# A nanobody against the N-terminal surface of ribosomal protein uL29

The nanobody covers a mostly helical surface near the N-terminus of large ribosomal subunit protein uL29 from Gemmatimonadota, where acidic side chains lie among hydrophobic and polar ones. All the complexes described here are models, and the binding outcomes are predictions drawn from them, not measurements.

Target sequence: MNAQEIRDLTDDEIDVQIETARTELFDLRFRASFEETDTGMIGKTRRLVARLMTIRHERKQVGDTDG

Starting nanobody: QVQLVESGGGPVEAGGSLRLSCAASGRTSSIYSMAWFRQAPGKEREFLSVLVWSDGSASIADSVKGRFTMSRDPAKITVYLQMNGLKPEDTAVYYCAASRLIIPKPSYMERFARDWGQGTQVTVSS

Computed backbone of the complex, before any changes:
Amino acid sequence: MNAQEIRDLTDDEIDVQIETARTELFDLRFRASFEETDTGMIGKTRRLVARLMTIRHERKQVGDTDG
Amino acid sequence: QVQLVESGGGPVEAGGSLRLSCAASGRTSSIYSMAWFRQAPGKEREFLSVLVWSDGSASIADSVKGRFTMSRDPAKITVYLQMNGLKPEDTAVYYCAASRLIIPKPSYMERFARDWGQGTQVTVSS
Repeated sequence: MNAQEIRDLTDDEIDVQIETARTELFDLRFRASFEETDTGMIGKTRRLVARLMTIRHERKQVGDTDG
Repeated sequence: QVQLVESGGGPVEAGGSLRLSCAASGRTSSIYSMAWFRQAPGKEREFLSVLVWSDGSASIADSVKGRFTMSRDPAKITVYLQMNGLKPEDTAVYYCAASRLIIPKPSYMERFARDWGQGTQVTVSS
């Protein structure tokens, strides 16, 4: 999901996507310690979390400032 | 912006099998997950299964685990619900839903699904 697609999400949708992606990232890293996982999935999920958090942070700063 | 059309419902005898289809069209690039729900008369809508579009992995609700399976055909942008060992209590309208949730949880699918089909009736006679 690219930045433009994320900008089309509501704040609630972004928050849910962050929550589920962080949980998945934790599970992927935990399983990687004792079984083979798709090596691209950890990196892909980490980058997704980063993009979601960046856009959410921008919205939170605007919301905190406005009100 | 995404149209979902369910098919494959109808009458079936108890113990029988049906395969439901849900074909997606329109802005299908916005689909990240797809789910099946059902609603029997006088009951709340019930989650059945969800599929992650990127890898085709699916989760099935405990209430129908072992009888129902979910799959996809990425070339047709279509998901399926295979229903075996059907019972009269499976009688309901079956709905397909699509969302932008990349890692869907059942409770979030109902709240955040953006597109829903019209439903297909399944009637299981005893």

Numbering is sequential along each chain, with no antibody scheme. At the start, the binder's CDR3 supplies most of the contacts, reaching target residues that include Leu9, Glu13, Val16, Gln17 and Thr20, while CDR1 meets target Met1 and Glu5. Each trial mutates the best design so far, called the parent.

## Trial 1: Y32K

Y32K is predicted to bind better and becomes the parent. In CDR1, Tyr32 packs against target Met1 and hydrogen-bonds to Glu5; lysine trades both for a salt bridge to Glu5, which plausibly suits this acidic surface. CDR3 adjusts too: Leu101 gains target Leu9 and Glu13, while Ile102 loses target Leu48 and Ile103 loses target Ala21.

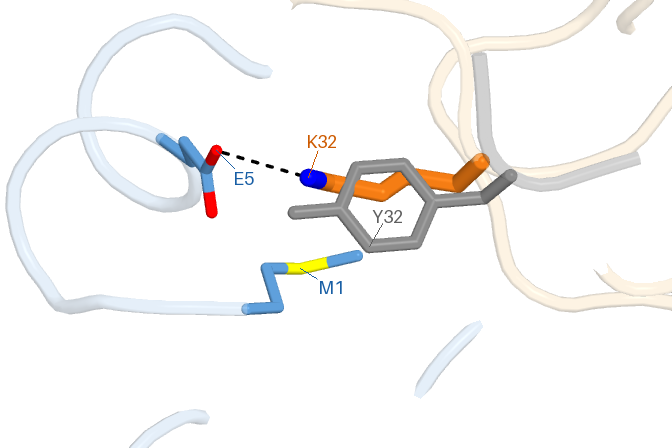
Y32K beside target Met1 and Glu5, with the old side chain gray, the new one orange and target residues blue. In every panel, a dashed line is a polar contact in that particular model; the discussion ignores those that don't recur across predictions.

## Trial 2: R111F

R111F is predicted to be neutral, so the parent stays. Neither arginine nor phenylalanine at this CDR3 position holds a steady contact with the target, which may be why exchanging a charge for a ring matters so little.

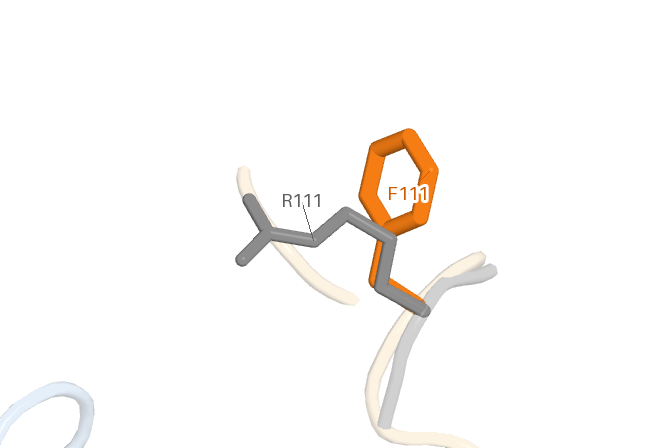
R111F, with no target residue near enough to draw.

## Trial 3: R100M+P104S+R114Y

R100M+P104S+R114Y underperforms badly in silico. In the parent's CDR3, Arg100 lies against target Leu9, Pro104 rests on target Thr20, and Arg114 forms a salt bridge with target Glu13. The variant cannot be placed reliably. Losing two positive charges beside an acidic surface is a plausible cause, though no mutation is isolated.

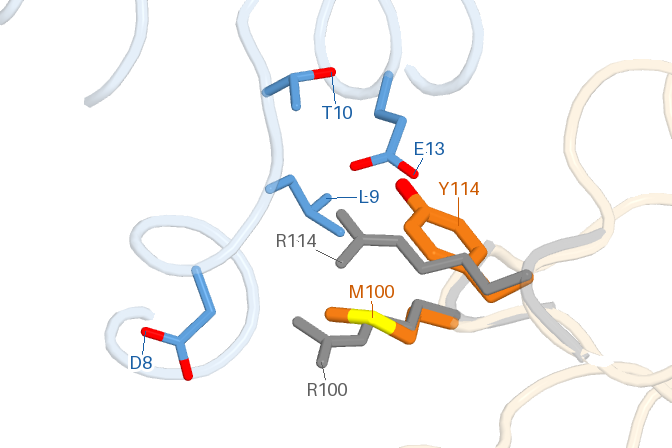
R100M and R114Y laid onto the parent's pose, near target Asp8, Leu9, Thr10 and Glu13.

## Trial 4: L101N+I103T+F112N

L101N+I103T+F112N is expected to be a much weaker binder. The parent's Leu101 covers target Leu9, Glu13 and Gln17, its Phe112 covers target Asp12, Glu13 and Val16, and its Ile103 grazes target Thr20. Making all three polar probably strips CDR3 of hydrophobic packing, but the modeled pose is too uncertain to show it.

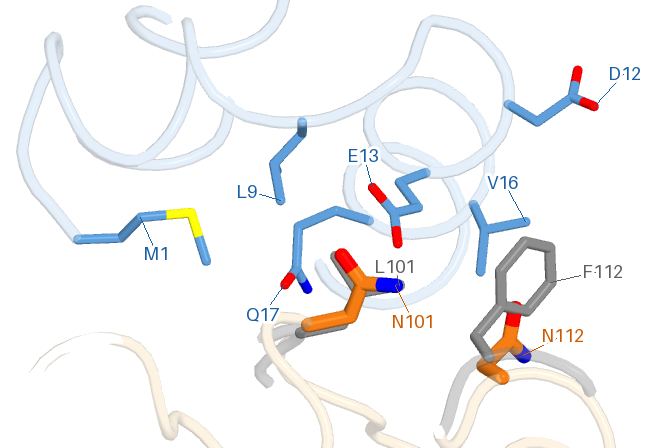
L101N and F112N overlaid on the parent's pose, with target Leu9, Asp12, Glu13, Val16 and Gln17.

## Trial 5: Y108H

Y108H is computed to be favorable and is carried forward. Tyr108 in CDR3 packs against target Val16 and Glu19 and hydrogen-bonds to the latter. The smaller histidine keeps only the Val16 contact in this model, so the contacts do not explain the gain.

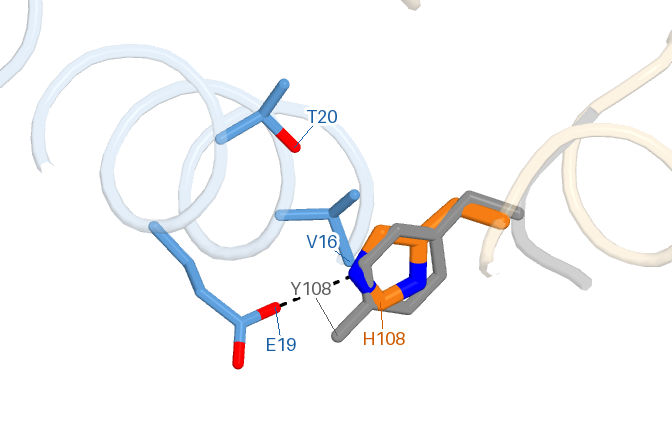
Y108H beside target Val16, Glu19 and Thr20.

## Trial 6: L101F+R111K+R114D

L101F+R111K+R114D is predicted to be strongly deleterious, and no dependable pose emerges. The binder's well-packed Leu101 grows bulkier, while position 111, which only brushes target Asp12, keeps its charge. Asp114 replaces the salt bridge partner of target Glu13 with a like charge, so repulsion may contribute.

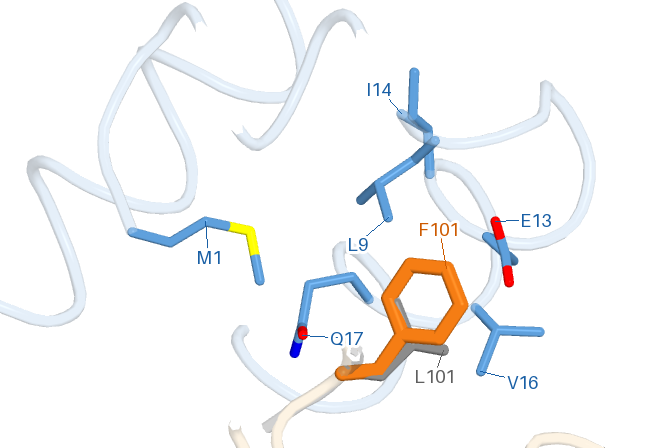
L101F superimposed on the parent's pose, among target Leu9, Glu13, Ile14, Val16 and Gln17.

## Trial 7: L101S+H108L+R111Y

With L101S+H108L+R111Y, the nanobody is predicted to bind far worse, and its position on the target is uncertain. Serine is probably too small and polar to replace Leu101 against target Leu9, Glu13 and Gln17. The mutations facing target Val16 and Asp12 could share the blame.

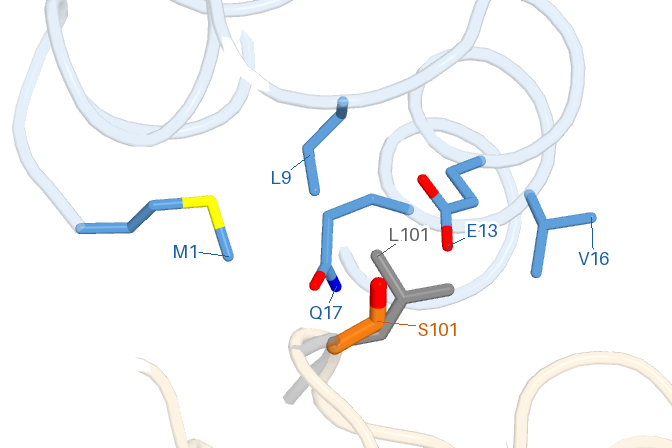
L101S laid onto the parent's pose, near target Leu9, Glu13, Val16 and Gln17.

## Trial 8: S29H+I102S+H108Y

S29H+I102S+H108Y is computed to be highly unfavorable. CDR1 position 29 skims target Glu5 with either side chain. Ser102 keeps the backbone hydrogen bond to target Gln17 but loses isoleucine's packing against Met1, and Pro104 leaves target Thr20. Tyr108 regains its contacts with target Glu19, yet it undoes an earlier predicted gain, so the serine need not be the whole explanation.

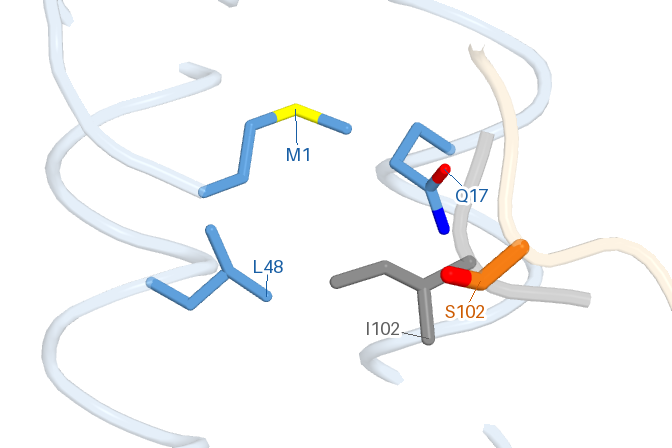
I102S with target Met1, Gln17 and Leu48.

## Trial 9: R27Y+D55G+I103L

R27Y+D55G+I103L outperforms the parent in silico and replaces it. Tyr27 in CDR1 now grazes target Asp8, and Leu103 in CDR3 just reaches target Thr20, where neither predecessor has a steady contact. Position 55 in CDR2 stays out of the interface. Such light contacts do not clearly account for the improvement.

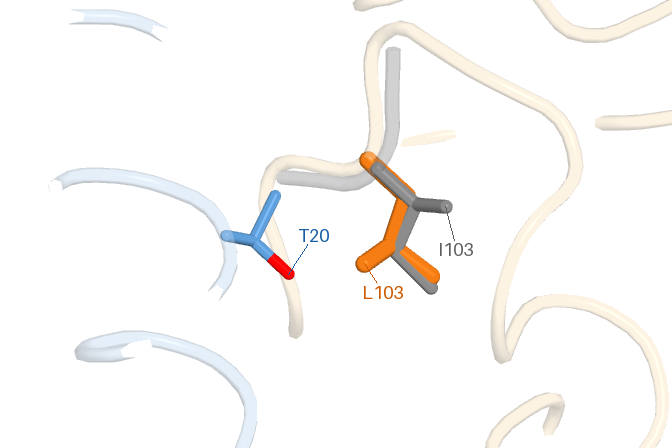
I103L beside target Thr20.

## Trial 10: P106G+S107T+F112M

P106G+S107T+F112M is predicted to be beneficial, and all three CDR3 mutations are kept. Met112 retains phenylalanine's packing against target Glu13 and Val16 but not Asp12. Binder positions 106 and 107 make no lasting contact before or after. Leu103 takes over from Pro104 against target Thr20, suggesting that the loop settles differently, though the mutation responsible is unknown.

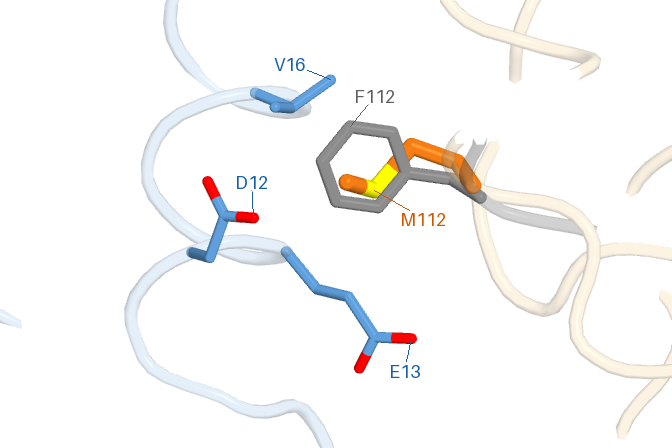
F112M with target Asp12, Glu13 and Val16.

## Trial 11: L101F+I102L+L103I

L101F+I102L+L103I is expected to make a far weaker binder. In the parent, Leu101 now touches target Val16 as well as Leu9, Glu13 and Gln17, while Ile102 and Leu103 rest on target Met1 and Thr20, respectively. The replacements are all hydrophobic, yet no reliable complex results, which suggests that shape matters along this stretch.

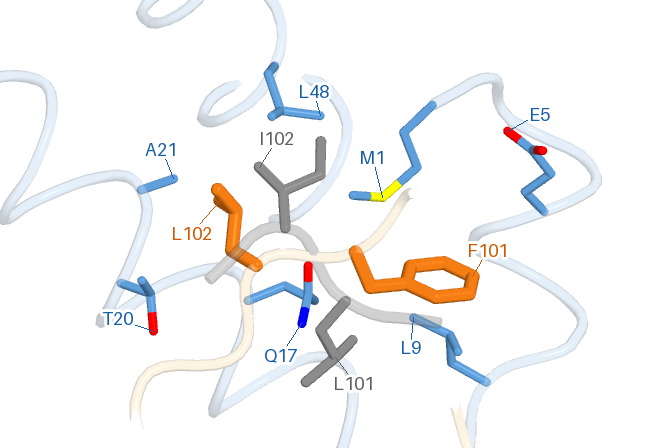
L101F and I102L among target Met1, Leu9, Gln17, Thr20 and Leu48.

## Trial 12: Y27W+I102V+R114I

In silico, Y27W+I102V+R114I underperforms by a wide margin. Trp27 loses the faint contact with target Asp8, and the shorter Val102 keeps its backbone bond to target Gln17 but no longer packs against Met1. Ile114 only brushes target Glu13. The binder's Arg100 takes up that salt bridge, apparently without making up for the combined losses.

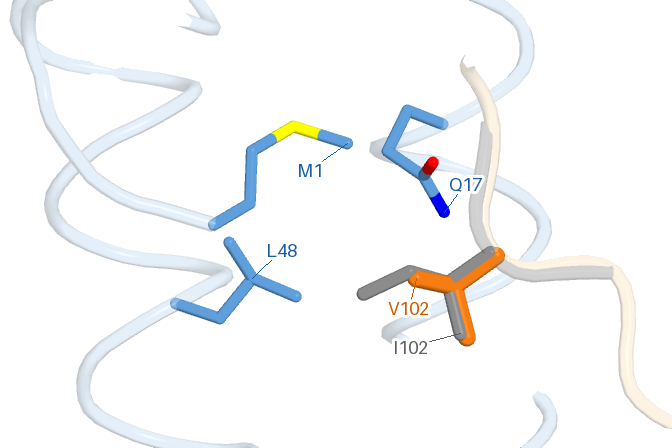
I102V near target Met1, Gln17 and Leu48.

## Trial 13: K32L

K32L is predicted to bind much worse, leaving no trustworthy pose. Leucine can offer target Glu5 neither lysine's salt bridge nor the original tyrosine's hydrogen bond. Since this mutation stands alone, it suggests that the carboxylate needs a polar partner from CDR1.

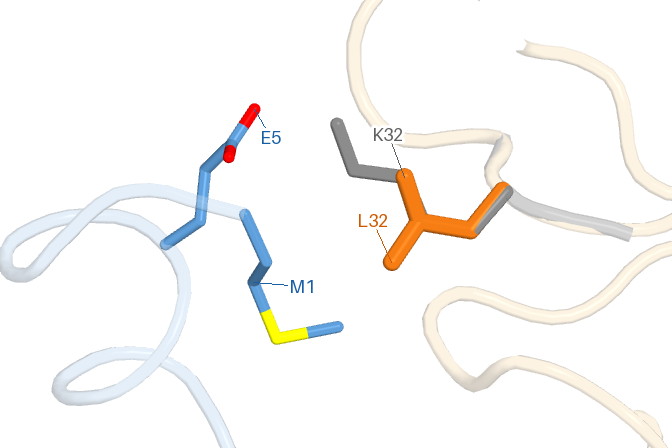
K32L overlaid on the parent's pose, beside target Met1 and Glu5.

## Trial 14: R100H+T107E+H108L

R100H+T107E+H108L is computed to be very unfavorable. His100 exchanges packing against target Leu9 for a hydrogen bond to Glu13. Leu108 keeps target Val16 but loses the hydrogen bond that His108 makes to target Glu19 in the current parent. Glu107 has no steady contact, though its charge may suit an acidic target poorly. Nearby, Leu101 loses target Val16, and Pro104 replaces Leu103 against target Thr20.

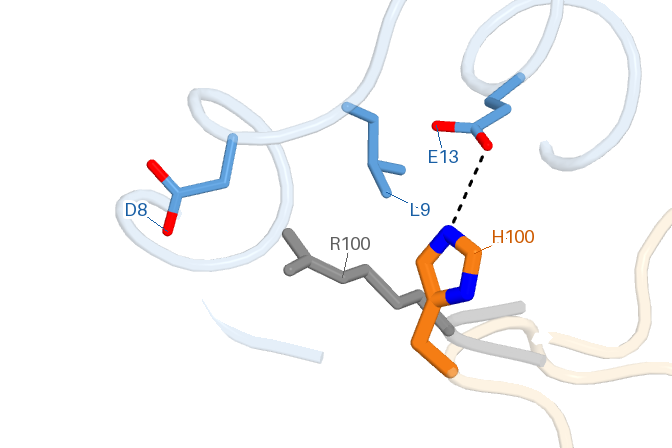
R100H with target Asp8, Leu9 and Glu13.

## Trial 15: R100F

R100F is predicted to be severely deleterious, and the variant has no well-defined placement. Arg100 packs against target Leu9, but a hydrophobic ring is evidently no substitute in the model. Arginine's flexibility, or its charge among the target's acids, may matter more than that contact suggests.

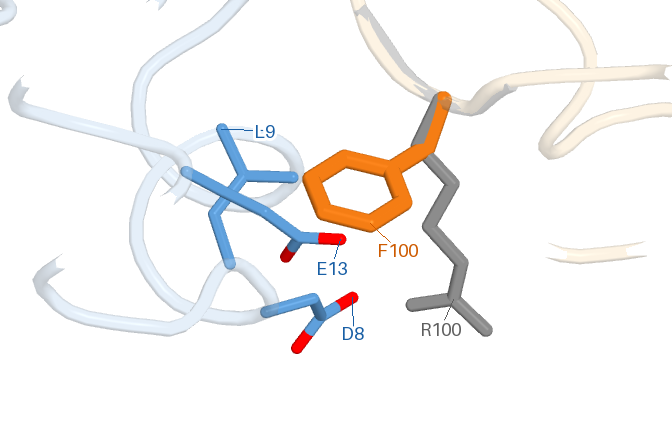
R100F superimposed on the parent's pose, near target Asp8, Leu9 and Glu13.

## Trial 16: I102Y

I102Y is expected to bind about as well as the parent and is not adopted. Tyr102 keeps the packing against target Met1 and the backbone bond to Gln17. It adds a hydrogen bond to the Met1 backbone and packing against target Gln17 and Leu48, while Arg114 gains a hydrogen bond to the backbone of target Asp8. There is room for a ring here, but the extra contacts bring no predicted advantage.

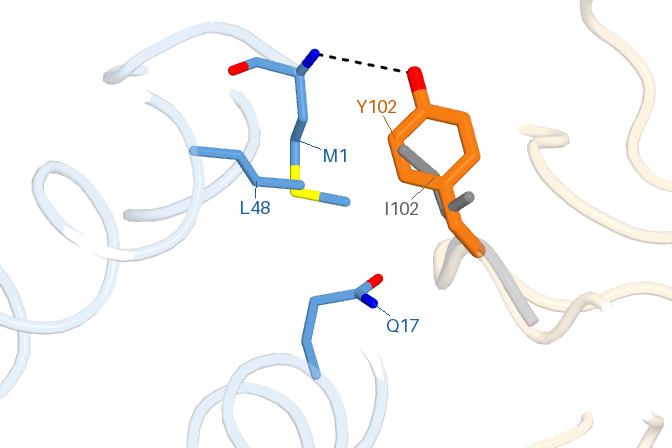
I102Y among target Met1, Gln17 and Leu48.

## Trial 17: Y27E

Y27E is computed to be neutral, leaving the parent unchanged. Glu27 gives up tyrosine's glancing contact with target Asp8, whose backbone gains a hydrogen bond from the binder's Arg114. This CDR1 position seems peripheral enough to tolerate even a negative charge.

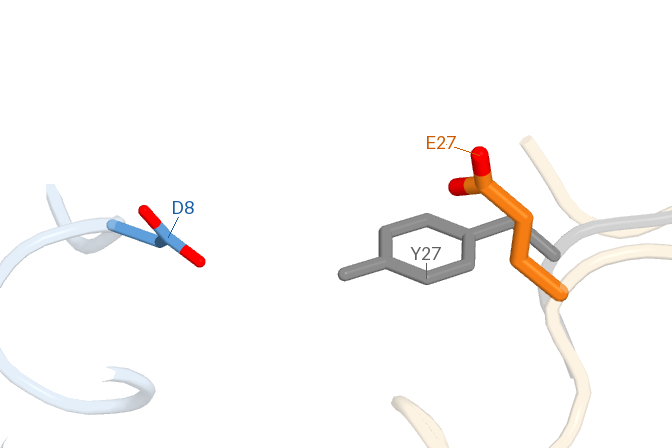
Y27E beside target Asp8.

## Trial 18: L101F

L101F underperforms heavily in silico, with no convincing pose. Leu101 fits among target Leu9, Glu13, Val16 and Gln17, and a larger, flat ring probably cannot. This mutation alone could account for trials 6 and 11, although that does not clear its companions there.

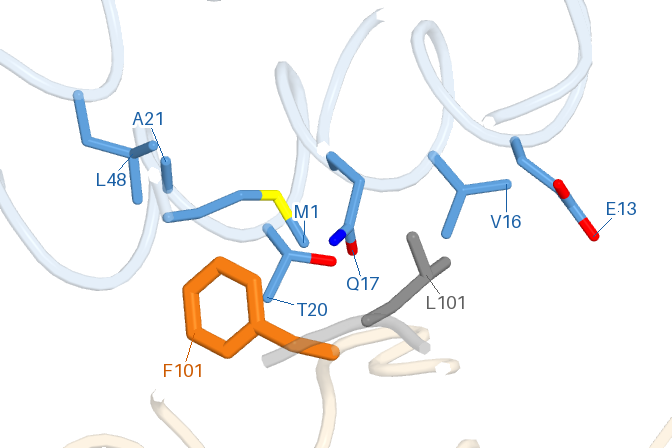
L101F with target Met1, Glu13, Val16, Gln17 and Thr20.

## Trial 19: K32N+I102H+M112R

K32N+I102H+M112R is predicted to bind far worse, and its contacts cannot be assigned with confidence. Asn32 lacks the charge and reach of the lysine that pairs with target Glu5. His102 brings polarity where isoleucine meets target Met1, and Arg112 brings charge where methionine lies on target Glu13 and Val16. Any of these could contribute.

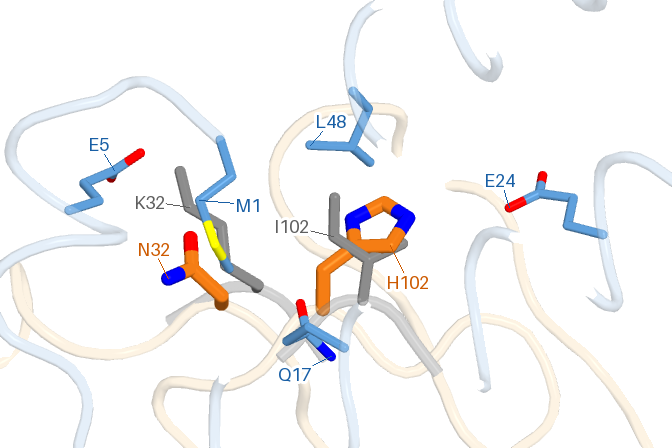
I102H and K32N near target Met1, Glu5, Gln17, Glu24 and Leu48.

## The resulting design

The best design comes from trial 10 and carries R27Y+Y32K+D55G+I103L+P106G+S107T+Y108H+F112M. It is predicted to bind far better than the starting nanobody, and its interface is modeled with confidence.

Final sequence: QVQLVESGGGPVEAGGSLRLSCAASGYTSSIKSMAWFRQAPGKEREFLSVLVWSGGSASIADSVKGRFTMSRDPAKITVYLQMNGLKPEDTAVYYCAASRLILPKGTHMERMARDWGQGTQVTVSS

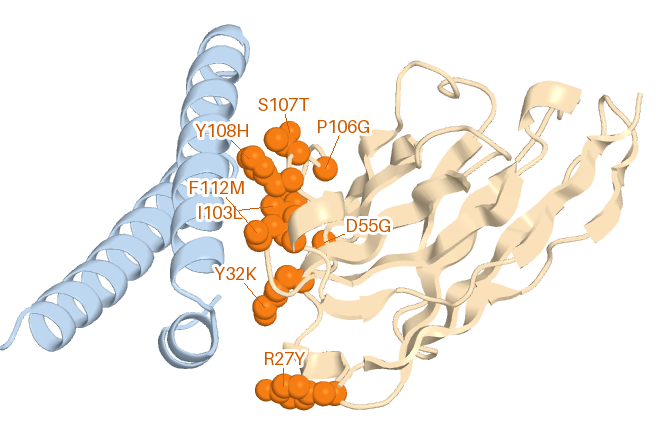
The whole final complex, with the target pale blue, the binder pale orange and side chains that differ from the start as orange spheres.

## What this target wants from a binder

The predictions favor a closely fitted hydrophobic CDR3 flanked by positive charges. Leu101 sits at the center, among target Leu9, Glu13, Val16 and Gln17. Ile102 covers target Met1 and bonds through its backbone to Gln17, with tyrosine an equal alternative. Leu103 meets target Thr20 and Met112 meets target Glu13 and Val16, although neither is tested alone. At binder position 108, beside target Val16 and Glu19, histidine is favored over tyrosine.

Around this patch, the models favor Lys32 opposite target Glu5, Arg100 against target Leu9, and Arg114 opposite target Glu13, the last supported only by combined mutations. Arg111 pairs with target Asp12 in the final model, but accepts phenylalanine in an earlier parent. Binder position 27 also appears tolerant.

The clearest things to avoid are leucine at binder position 32 and phenylalanine at 100 or 101, each predicted to be very costly alone. Combinations that make position 101 polar, shorten 102 or remove Arg114 also fare poorly in silico.